# Design review: a minibinder for an Alteromonadaceae HIT domain protein

The target, a HIT domain-containing protein from Alteromonadaceae: MSSPDHGFVLHPCLEADSVFVCRLALCQVRLSLDANYPWLLLIPELSNLKELHHMSHKQQQLLTKESQILATAIENCFEPDKLNIASLGNVVPQLHVHHIARYTSDLAWPAPVWGHSPAGVYNEEVLEKRIEHINQHILETRKGL

The starting design, a 76-residue minibinder: MFTEQVERTVRDADGEEMTIALHRRADGKLPTMSLVRESRAEAESVAAQVAGHPLIRATPYTDPDGRFRVRFELIA

Co-folded model of the target and the binder:
């Protein structure tokens, strides 16, 4: 159901704080620029969307399928101890679903990542390789490879 | 810091869309991305779909592990 619609515009904070990874049928996938965690965002490309329950039943099913694809790709790519999957929208109300690979050794463990530490900064080479690796795993997951 | 990206949508062997995005690097180096494909023929087909693009070059190749890949490179 994802299509260029009449004014889907990525929120400026999401644009500033992440980089584009790929586009699925409903959502785009972005990588958070906080280098402390492998942190992906799943963003339905629907204008004026703030809440999951405002989506149609079919759109919610598609979002769930795409979250499953992304979560599986993250597991295979990053081998986390746990995933944290959440939507928080007080500052950025545009619906975006965080998918964060967590390790028992990571900076915030066992706390949520929000508010824990200043964002880490990616080395450009590391960022480029991470984007490549997660793209590959998303493609494989979509194909059942 | 990436300030812009160049995108190209191609179709895989099953007709599914895939979007290739190359992000300009803050250090001025030209970005690349290399993706594994299911066959030599698919790698060649994906590369052919990019042929002639003004900003992206795609080169099919076999990696040292014998996997078929396409290397996408920003060329300007």
């Amino acid at each position: 159901m994802s299509s260029p619609d009449h004014g889907f515009v990525l929120h400026p904070c999401l644009e500033a704080d992440s980089v584009f990874v790929c586009r699925l049928a409903l959502c785009q996938v972005r990588l958070s620029l906080d280098a402390n965690y492998p942190w992906l965002l799943l963003i339905p490309e629907l204008s004026n969307l703030k809440e999951l329950h405002h989506m149609s039943h079919k759109q919610q099913q598609l979002l769930t399928k795409e979250s499953q694809i992304l979560a599986t790709a993250i597991e295979n790519c990053f081998e986390p101890d746990k995933l944290n999957i959440a939507s928080l929208g007080n500052v950025v109300p545009q619906l975006h679903v965080h998918h964060i690979a967590r390790y028992t050794s990571d900076l915030a463990w066992p706390a949520p990542v929000w508010g824990h530490s200043p964002a880490g900064v990616y080395n450009e080479e590391v960022l480029e390789k991470r984007i490549e690796h997660i793209n590959q795993h998303i493609l494989e997951t979509r194909k059942g490879l | 810091m990436f300030t812009e990206q160049v995108e190209r949508t191609v179709r895989d062997a099953d007709g599914e869309e895939m979007t290739i995005a190359l992000h300009r690097r803050a250090d001025g180096k030209l970005p690349t991305m290399s993706l594994v494909r299911e066959s030599r023929a698919e790698a060649e087909s994906v590369a052919a779909q990019v042929a002639g693009h003004p900003l992206i070059r795609a080169t099919p190749y076999t990696d040292p592990d014998g996997r078929f890949r396409v290397r996408f490179e920003l060329i300007a």

The site on the target combines a strand, V19 to R23, with one face of a helix, E124 to K143, plus loop residues L24 and Y122. The helix presents acidic side chains at one end, amides in the middle and basic ones at the other end, with hydrophobic residues among them. The binder meets this surface mainly through three strands and their loops.

Nothing here is measured in a lab: every structure and outcome is a computed prediction. Each variant is built on the baseline, the best design so far, and compared with it.

## M33L

Binder M33, in the third strand, lies against E132 and N135 of the target helix. With leucine there, the variant ranks far worse and is dropped. The model cannot place it reliably, so its contacts are unknown. Leucine is similarly hydrophobic but shorter and branched, which suggests that shape matters here.

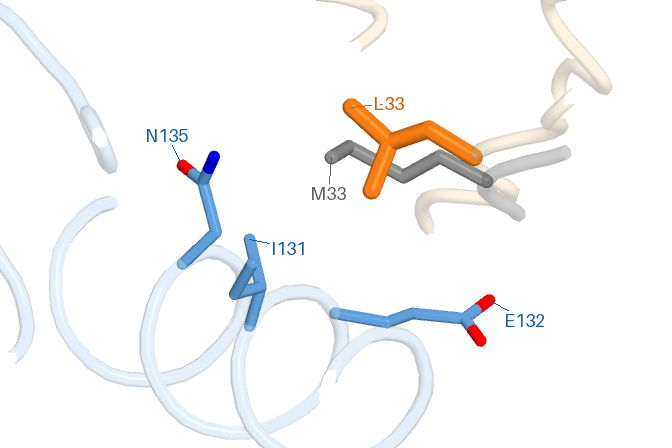
M33L beside target I131, E132 and N135, with the old side chain gray, the new one orange and target residues blue. Only one of the repeated predictions is pictured each time, with dashes for its possible hydrogen bonds; only those that persist from model to model count as bonds in the text.

## M33I

The same methionine, resting on target E132 and N135, becomes isoleucine. This too ranks far worse, again without a dependable binding pose. Isoleucine suits strands well, so the likelier explanation for both results is that methionine's slim, flexible chain fits against the helix in a way these branched residues cannot.

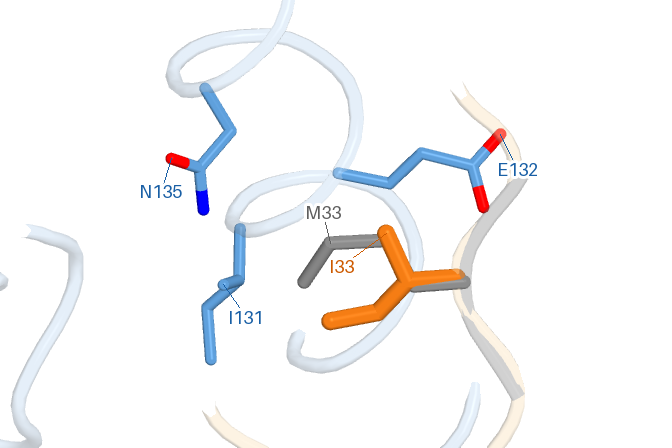
M33I with target I131, E132 and N135, the variant laid onto the earlier design's pose.

## A43S

A43 sits in the binder's first helix and makes no lasting contact with the target. The serine variant ranks better and becomes the baseline. S43 also stays clear of the target, so contacts do not explain the gain; an effect on the binder's own fold is possible.

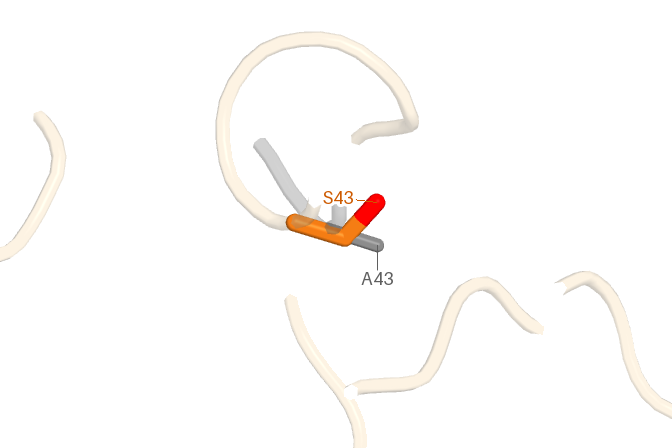
A43S, with no target residue close enough to be drawn.

## E16Q

E16, in the binder's second strand, forms a salt bridge with target R142. Swapping it for glutamine leaves the ranking about level, and the baseline stands. Q16 still lies against R142 without the charge pairing, so that salt bridge appears dispensable.

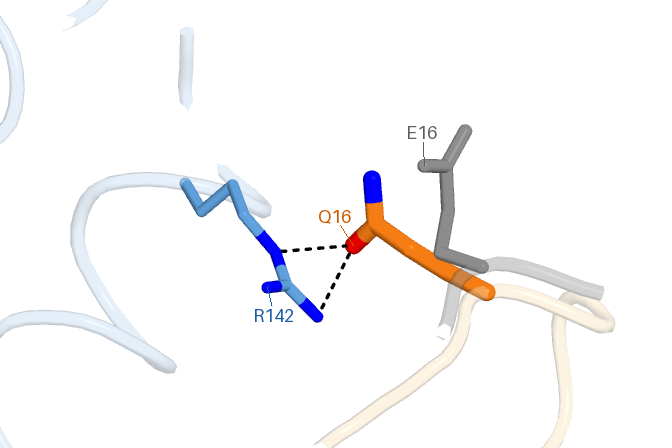
E16Q next to target R142.

## E16W

Tryptophan now replaces binder E16, the salt-bridge partner of target R142. The variant ranks far better and is carried forward along with S43.

W16 lies against both R142 and L24 of the target. A broad aromatic ring can cover an arginine's long side chain and reach a neighboring leucine, which may explain why it helps where glutamine makes no difference.

Other contacts shift too. Binder M1 reaches target L127, F2 reaches I131, and D14 pairs with R142. Meanwhile binder E17 loses its backbone hydrogen bond to R142, T19 leaves F20, and L35 leaves L139.

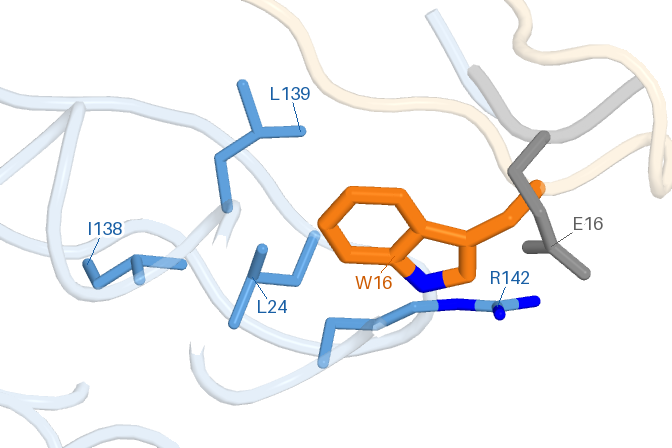
E16W among target L24, I138, L139 and R142.

## F2Y

F2, in the binder's first strand, nestles among target V19, E124, L127 and I131. Adding a hydroxyl to make tyrosine gives a variant that ranks worse, so phenylalanine stays.

Y2 hydrogen-bonds to the backbone of target E124 and keeps L127, but loses V19 and I131. Its neighbor M1 also comes away from target Y122, E124 and L127. The hydroxyl probably pulls the ring out of a largely hydrophobic seat, at a cost the new bond does not repay.

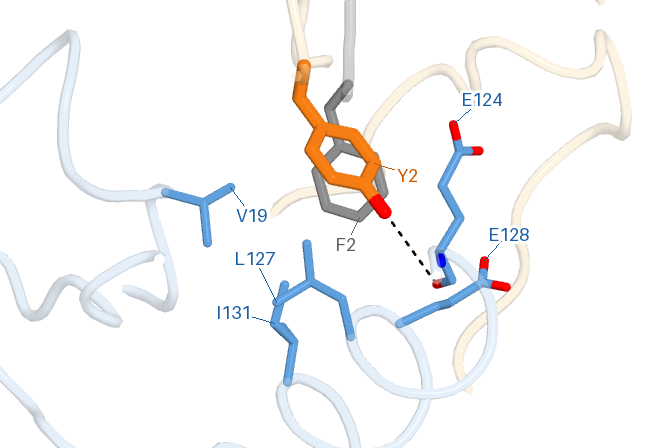
F2Y among target V19, E124, L127, E128 and I131.

## Q5M

Binder Q5, also in the first strand, rests on target F20. Methionine in its place ranks far worse and is set aside. M5 still touches F20, so the contacts leave the drop unexplained. A more hydrophobic side chain beside an aromatic ring is no automatic gain.

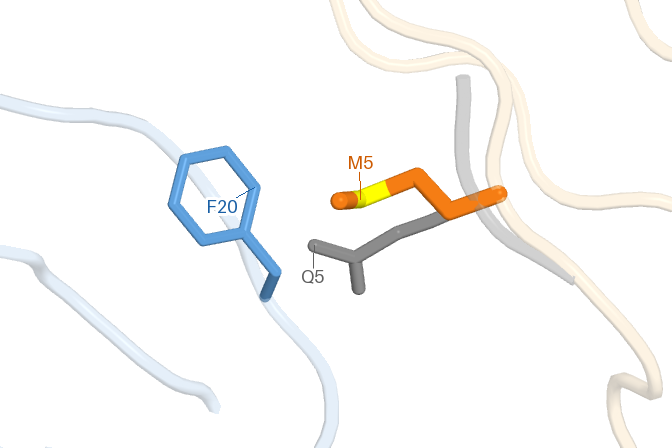
Q5M beside target F20.

## P31Y

P31, in the loop before the binder's third strand, only grazes target E128. The swap to tyrosine ranks far worse, and the baseline is unchanged. No trustworthy pose emerges. Proline may be holding the loop in shape, or there may be too little room for a larger residue.

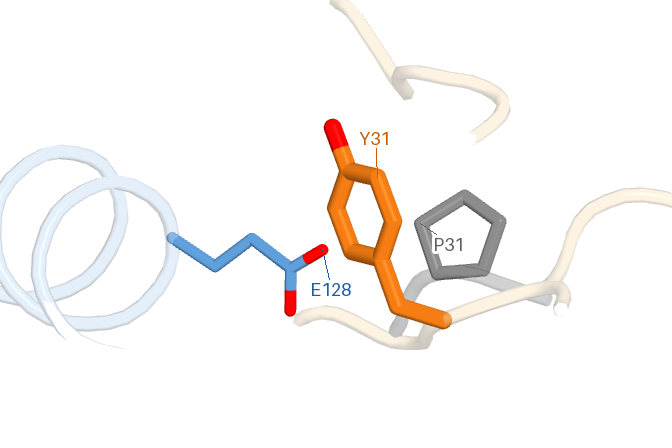
P31Y near target E128.

## T32I

Binder T32, in the third strand, hydrogen-bonds through its backbone to target E128. With isoleucine, the variant ranks about the same and is not adopted. The bond survives, though binder M18 loses touch with target L139. A backbone bond needs no particular side chain, and both residues are beta-branched and comfortable in strands, which plausibly accounts for the tolerance.

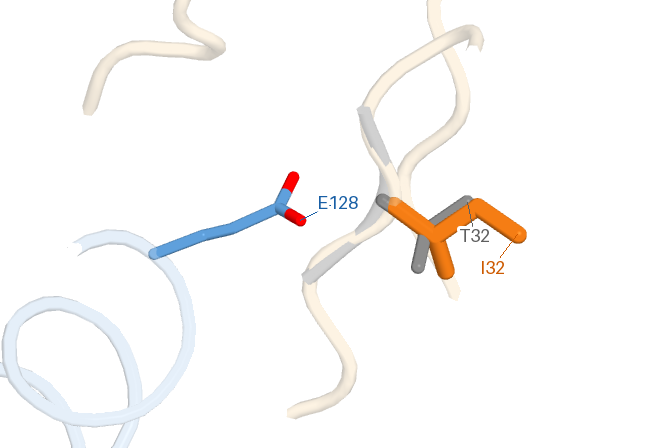
T32I beside target E128.

## D27A, V36S and R37H

Binder loop residue D27 makes a backbone hydrogen bond to target E124, despite their like charges. V36, in the third strand, lies against target Q136 and bonds to it through the backbone, and R37, in the next loop, leans on L139. Together the three swaps rank far worse and are discarded.

A27 loses its hold on the target, S36 keeps only the backbone bond, and H37 merely brushes L139. Binder R25 gains a salt bridge to target E125, but A26 loses its bond to E124, and F2 leaves E124 and I131. Thinner packing may outweigh the relief of charge repulsion, though no swap can be singled out.

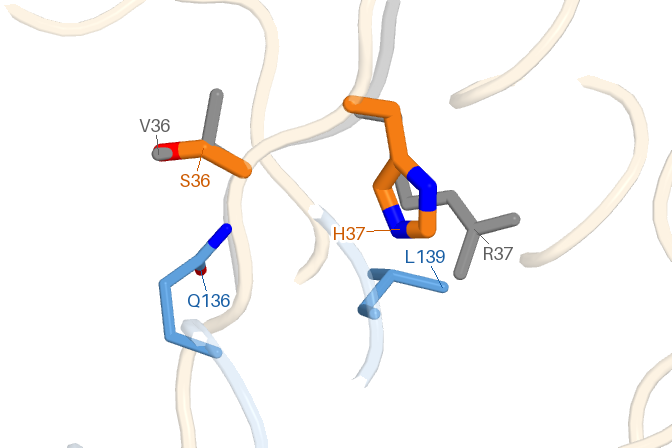
V36S and R37H with target Q136 and L139.

## M18T, R25I and P31R

In the binder's second strand, M18 fits among target C22, N135, I138 and L139, while R25 lies along E124 and E125 and forms a salt bridge with E128. Binder P31 skims E128. This combination ranks far worse and goes no further.

Its placement is too uncertain to read. It shortens a well-surrounded hydrophobic side chain, removes a charge pair and replaces the loop proline, and any of these could be responsible.

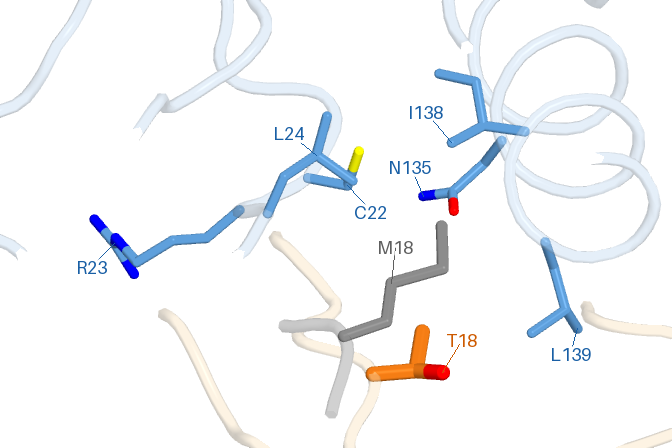
M18T among target C22, R23, L24, N135, I138 and L139.

## E7Y, K29Y and E38I

Binder E7, in the first strand, pairs with target R23. In the loops, K29 just reaches target E125, and E38 lies against K143. The variant carrying all three swaps ranks far worse, leaving the baseline in place.

The model finds no convincing arrangement for the complex. Each swap removes a charge near an opposite one on the target, so weaker charge complementarity is a reasonable guess.

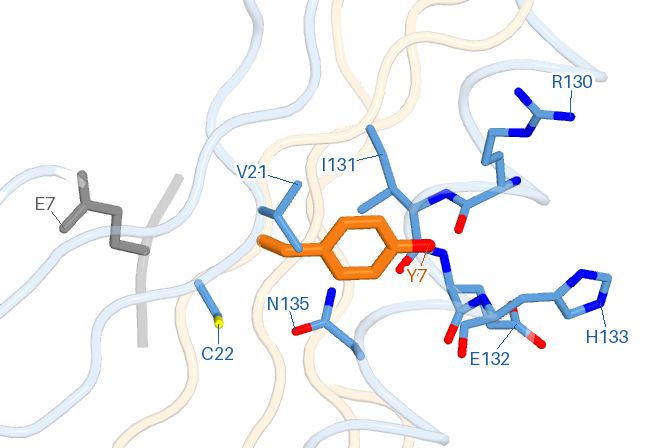
E7Y with target V21, C22, R130, I131, E132, H133 and N135, the variant laid onto the earlier design's pose.

## D12L, L35W and V36T

D12, in the binder's first strand, touches target K143 and forms a salt bridge with it. In the third strand, L35 rests on target N135 and Q136, and V36 meets Q136 through both packing and a backbone bond. The triple swap ranks far worse and is not kept.

Again the pose is unreliable. Leucine cannot make the salt bridge, and tryptophan may crowd the helix, but these effects cannot be separated from that of threonine.

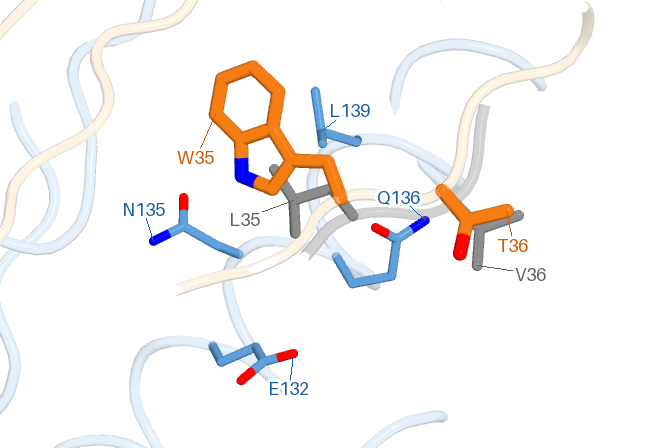
L35W and V36T with target E132, N135, Q136 and L139.

## S34R

Binder S34, in the third strand, makes a backbone hydrogen bond to target E132. Arginine here ranks far worse, and serine is retained.

R34 keeps that bond and adds a salt bridge to E132. Binder R25 also pairs with target E125, and T19 regains F20. However, F2 slips off E124 and I131, and D12 loses its salt bridge to K143. The long side chain may shift the binder enough to loosen both ends of the interface.

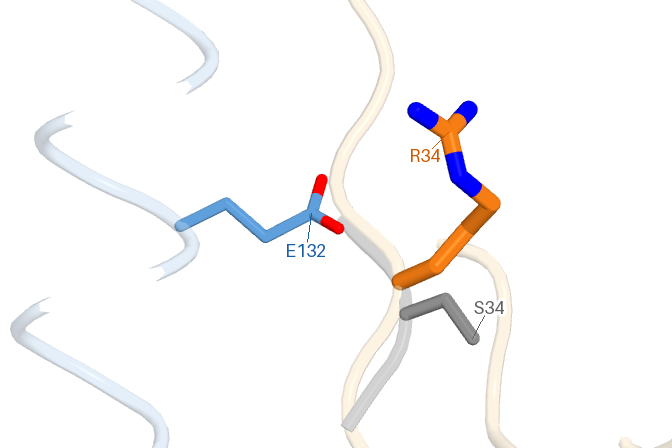
S34R beside target E132.

## Q5A, M18Q and L35Y

Binder Q5 touches target F20, M18 sits among C22, N135, I138 and L139, and L35 lies on N135 and Q136. Changed together, they give a variant that ranks far worse and is rejected.

A5 loses F20. Q18 hydrogen-bonds to N135 and keeps L139, but gives up C22 and I138, while Y35 extends its reach to E132. Elsewhere binder E17, T19 and M33 gain contacts, as M1 leaves target Y122 and L127 and F2 leaves I131. Lost hydrophobic packing is a plausible cause, with the share of each swap unknown.

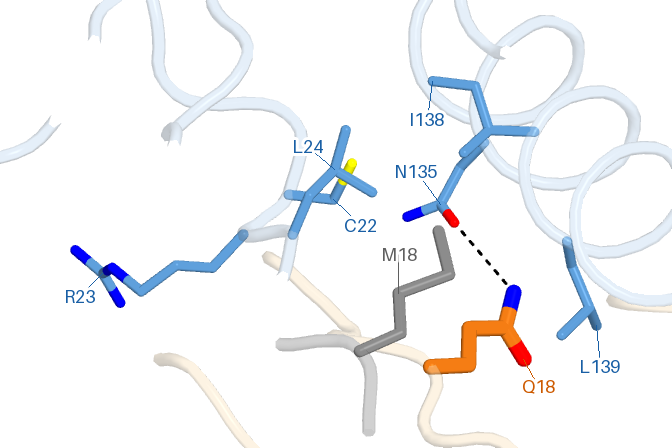
M18Q among target C22, R23, L24, N135, I138 and L139.

## M1S, M18I and V36A

M1, at the start of the binder's first strand, covers target Y122, E124 and L127. Binder M18 spans C22, N135, I138 and L139, and V36 sits against Q136 and bonds to it. With all three shortened, the variant ranks far worse, so the baseline holds.

S1 falls away from the target, I18 retains only L139, and A36 only its backbone bond. Binder T19 and L35 pick up packing, but T19 loses a backbone-to-backbone bond with target R23, F2 leaves I131, and D14 parts from R142. The shorter side chains probably fill the interface less well, though none is tested alone.

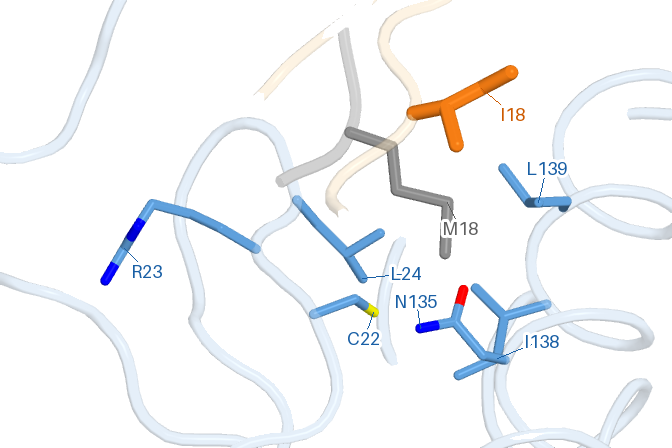
M18I among target C22, R23, L24, N135, I138 and L139.

## R8L, I20H and R37Y

R8, in the binder's first strand, has no consistent target contact. I20, in the second, lightly touches target F20, V21 and N135, and loop residue R37 rests on L139. This variant ranks better and becomes the baseline.

L8 remains off the interface, H20 hydrogen-bonds to N135, and Y37 stays on L139. Binder M18 trades target N135 for L24, and D14 loses its salt bridge to R142. Histidine may suit the amide of N135, and tyrosine offers L139 a broad ring, but the credit belongs to the three swaps as a set.

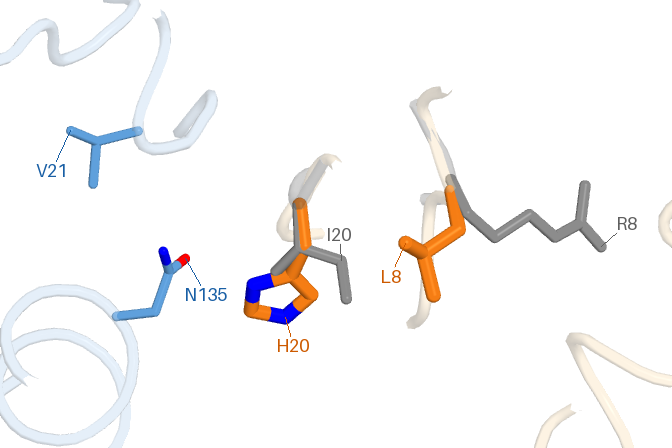
I20H and R8L, with target V21 and N135.

## The final design and what the target wants

The best design carries A43S, E16W, R8L, I20H and R37Y. It ranks far better than the start and has a confidently predicted interface, though whether it really binds is unknown.

Its sequence: MFTEQVELTVRDADGWEMTHALHRRADGKLPTMSLVYESRAESESVAAQVAGHPLIRATPYTDPDGRFRVRFELIA

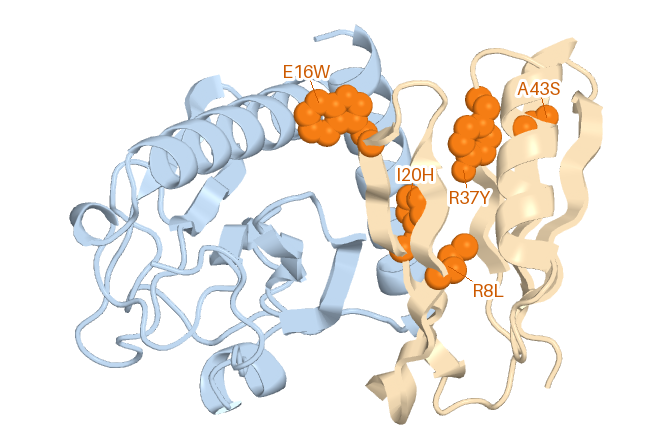
The whole final complex, with the target pale blue, the binder pale orange and side chains that differ from the start as orange spheres.

The predictions favor hydrophobic coverage at both ends of the target helix. At one end, binder M1 and F2 cover the patch around target Y122, V19, L127 and I131, with phenylalanine preferred to tyrosine. At the other, a large aromatic at binder position 16 against target R142 gives the clearest gain. Nearby, M18 reaches target C22, L24, I138 and L139, although the evidence for keeping it comes only from combined swaps.

Between these ends, the predictions favor the binder's unbranched M33 against target E132 and N135, a small serine at 34, proline at 31 and glutamine at 5. Position 32 tolerates isoleucine. S43 helps without a direct contact, and L8, H20 and Y37 are supported only together. The final model also pairs binder E7 with target R23, R25 with E128, and D12 with R142 and K143, though none of these pairs is tested alone.

The predictions argue against branching at binder position 33, methionine at 5, tyrosine at 31, arginine at 34, and shortening several packed side chains at once. Above all, they disfavor a new hydrogen bond or salt bridge that comes at the expense of packing around binder M1, F2 or M18.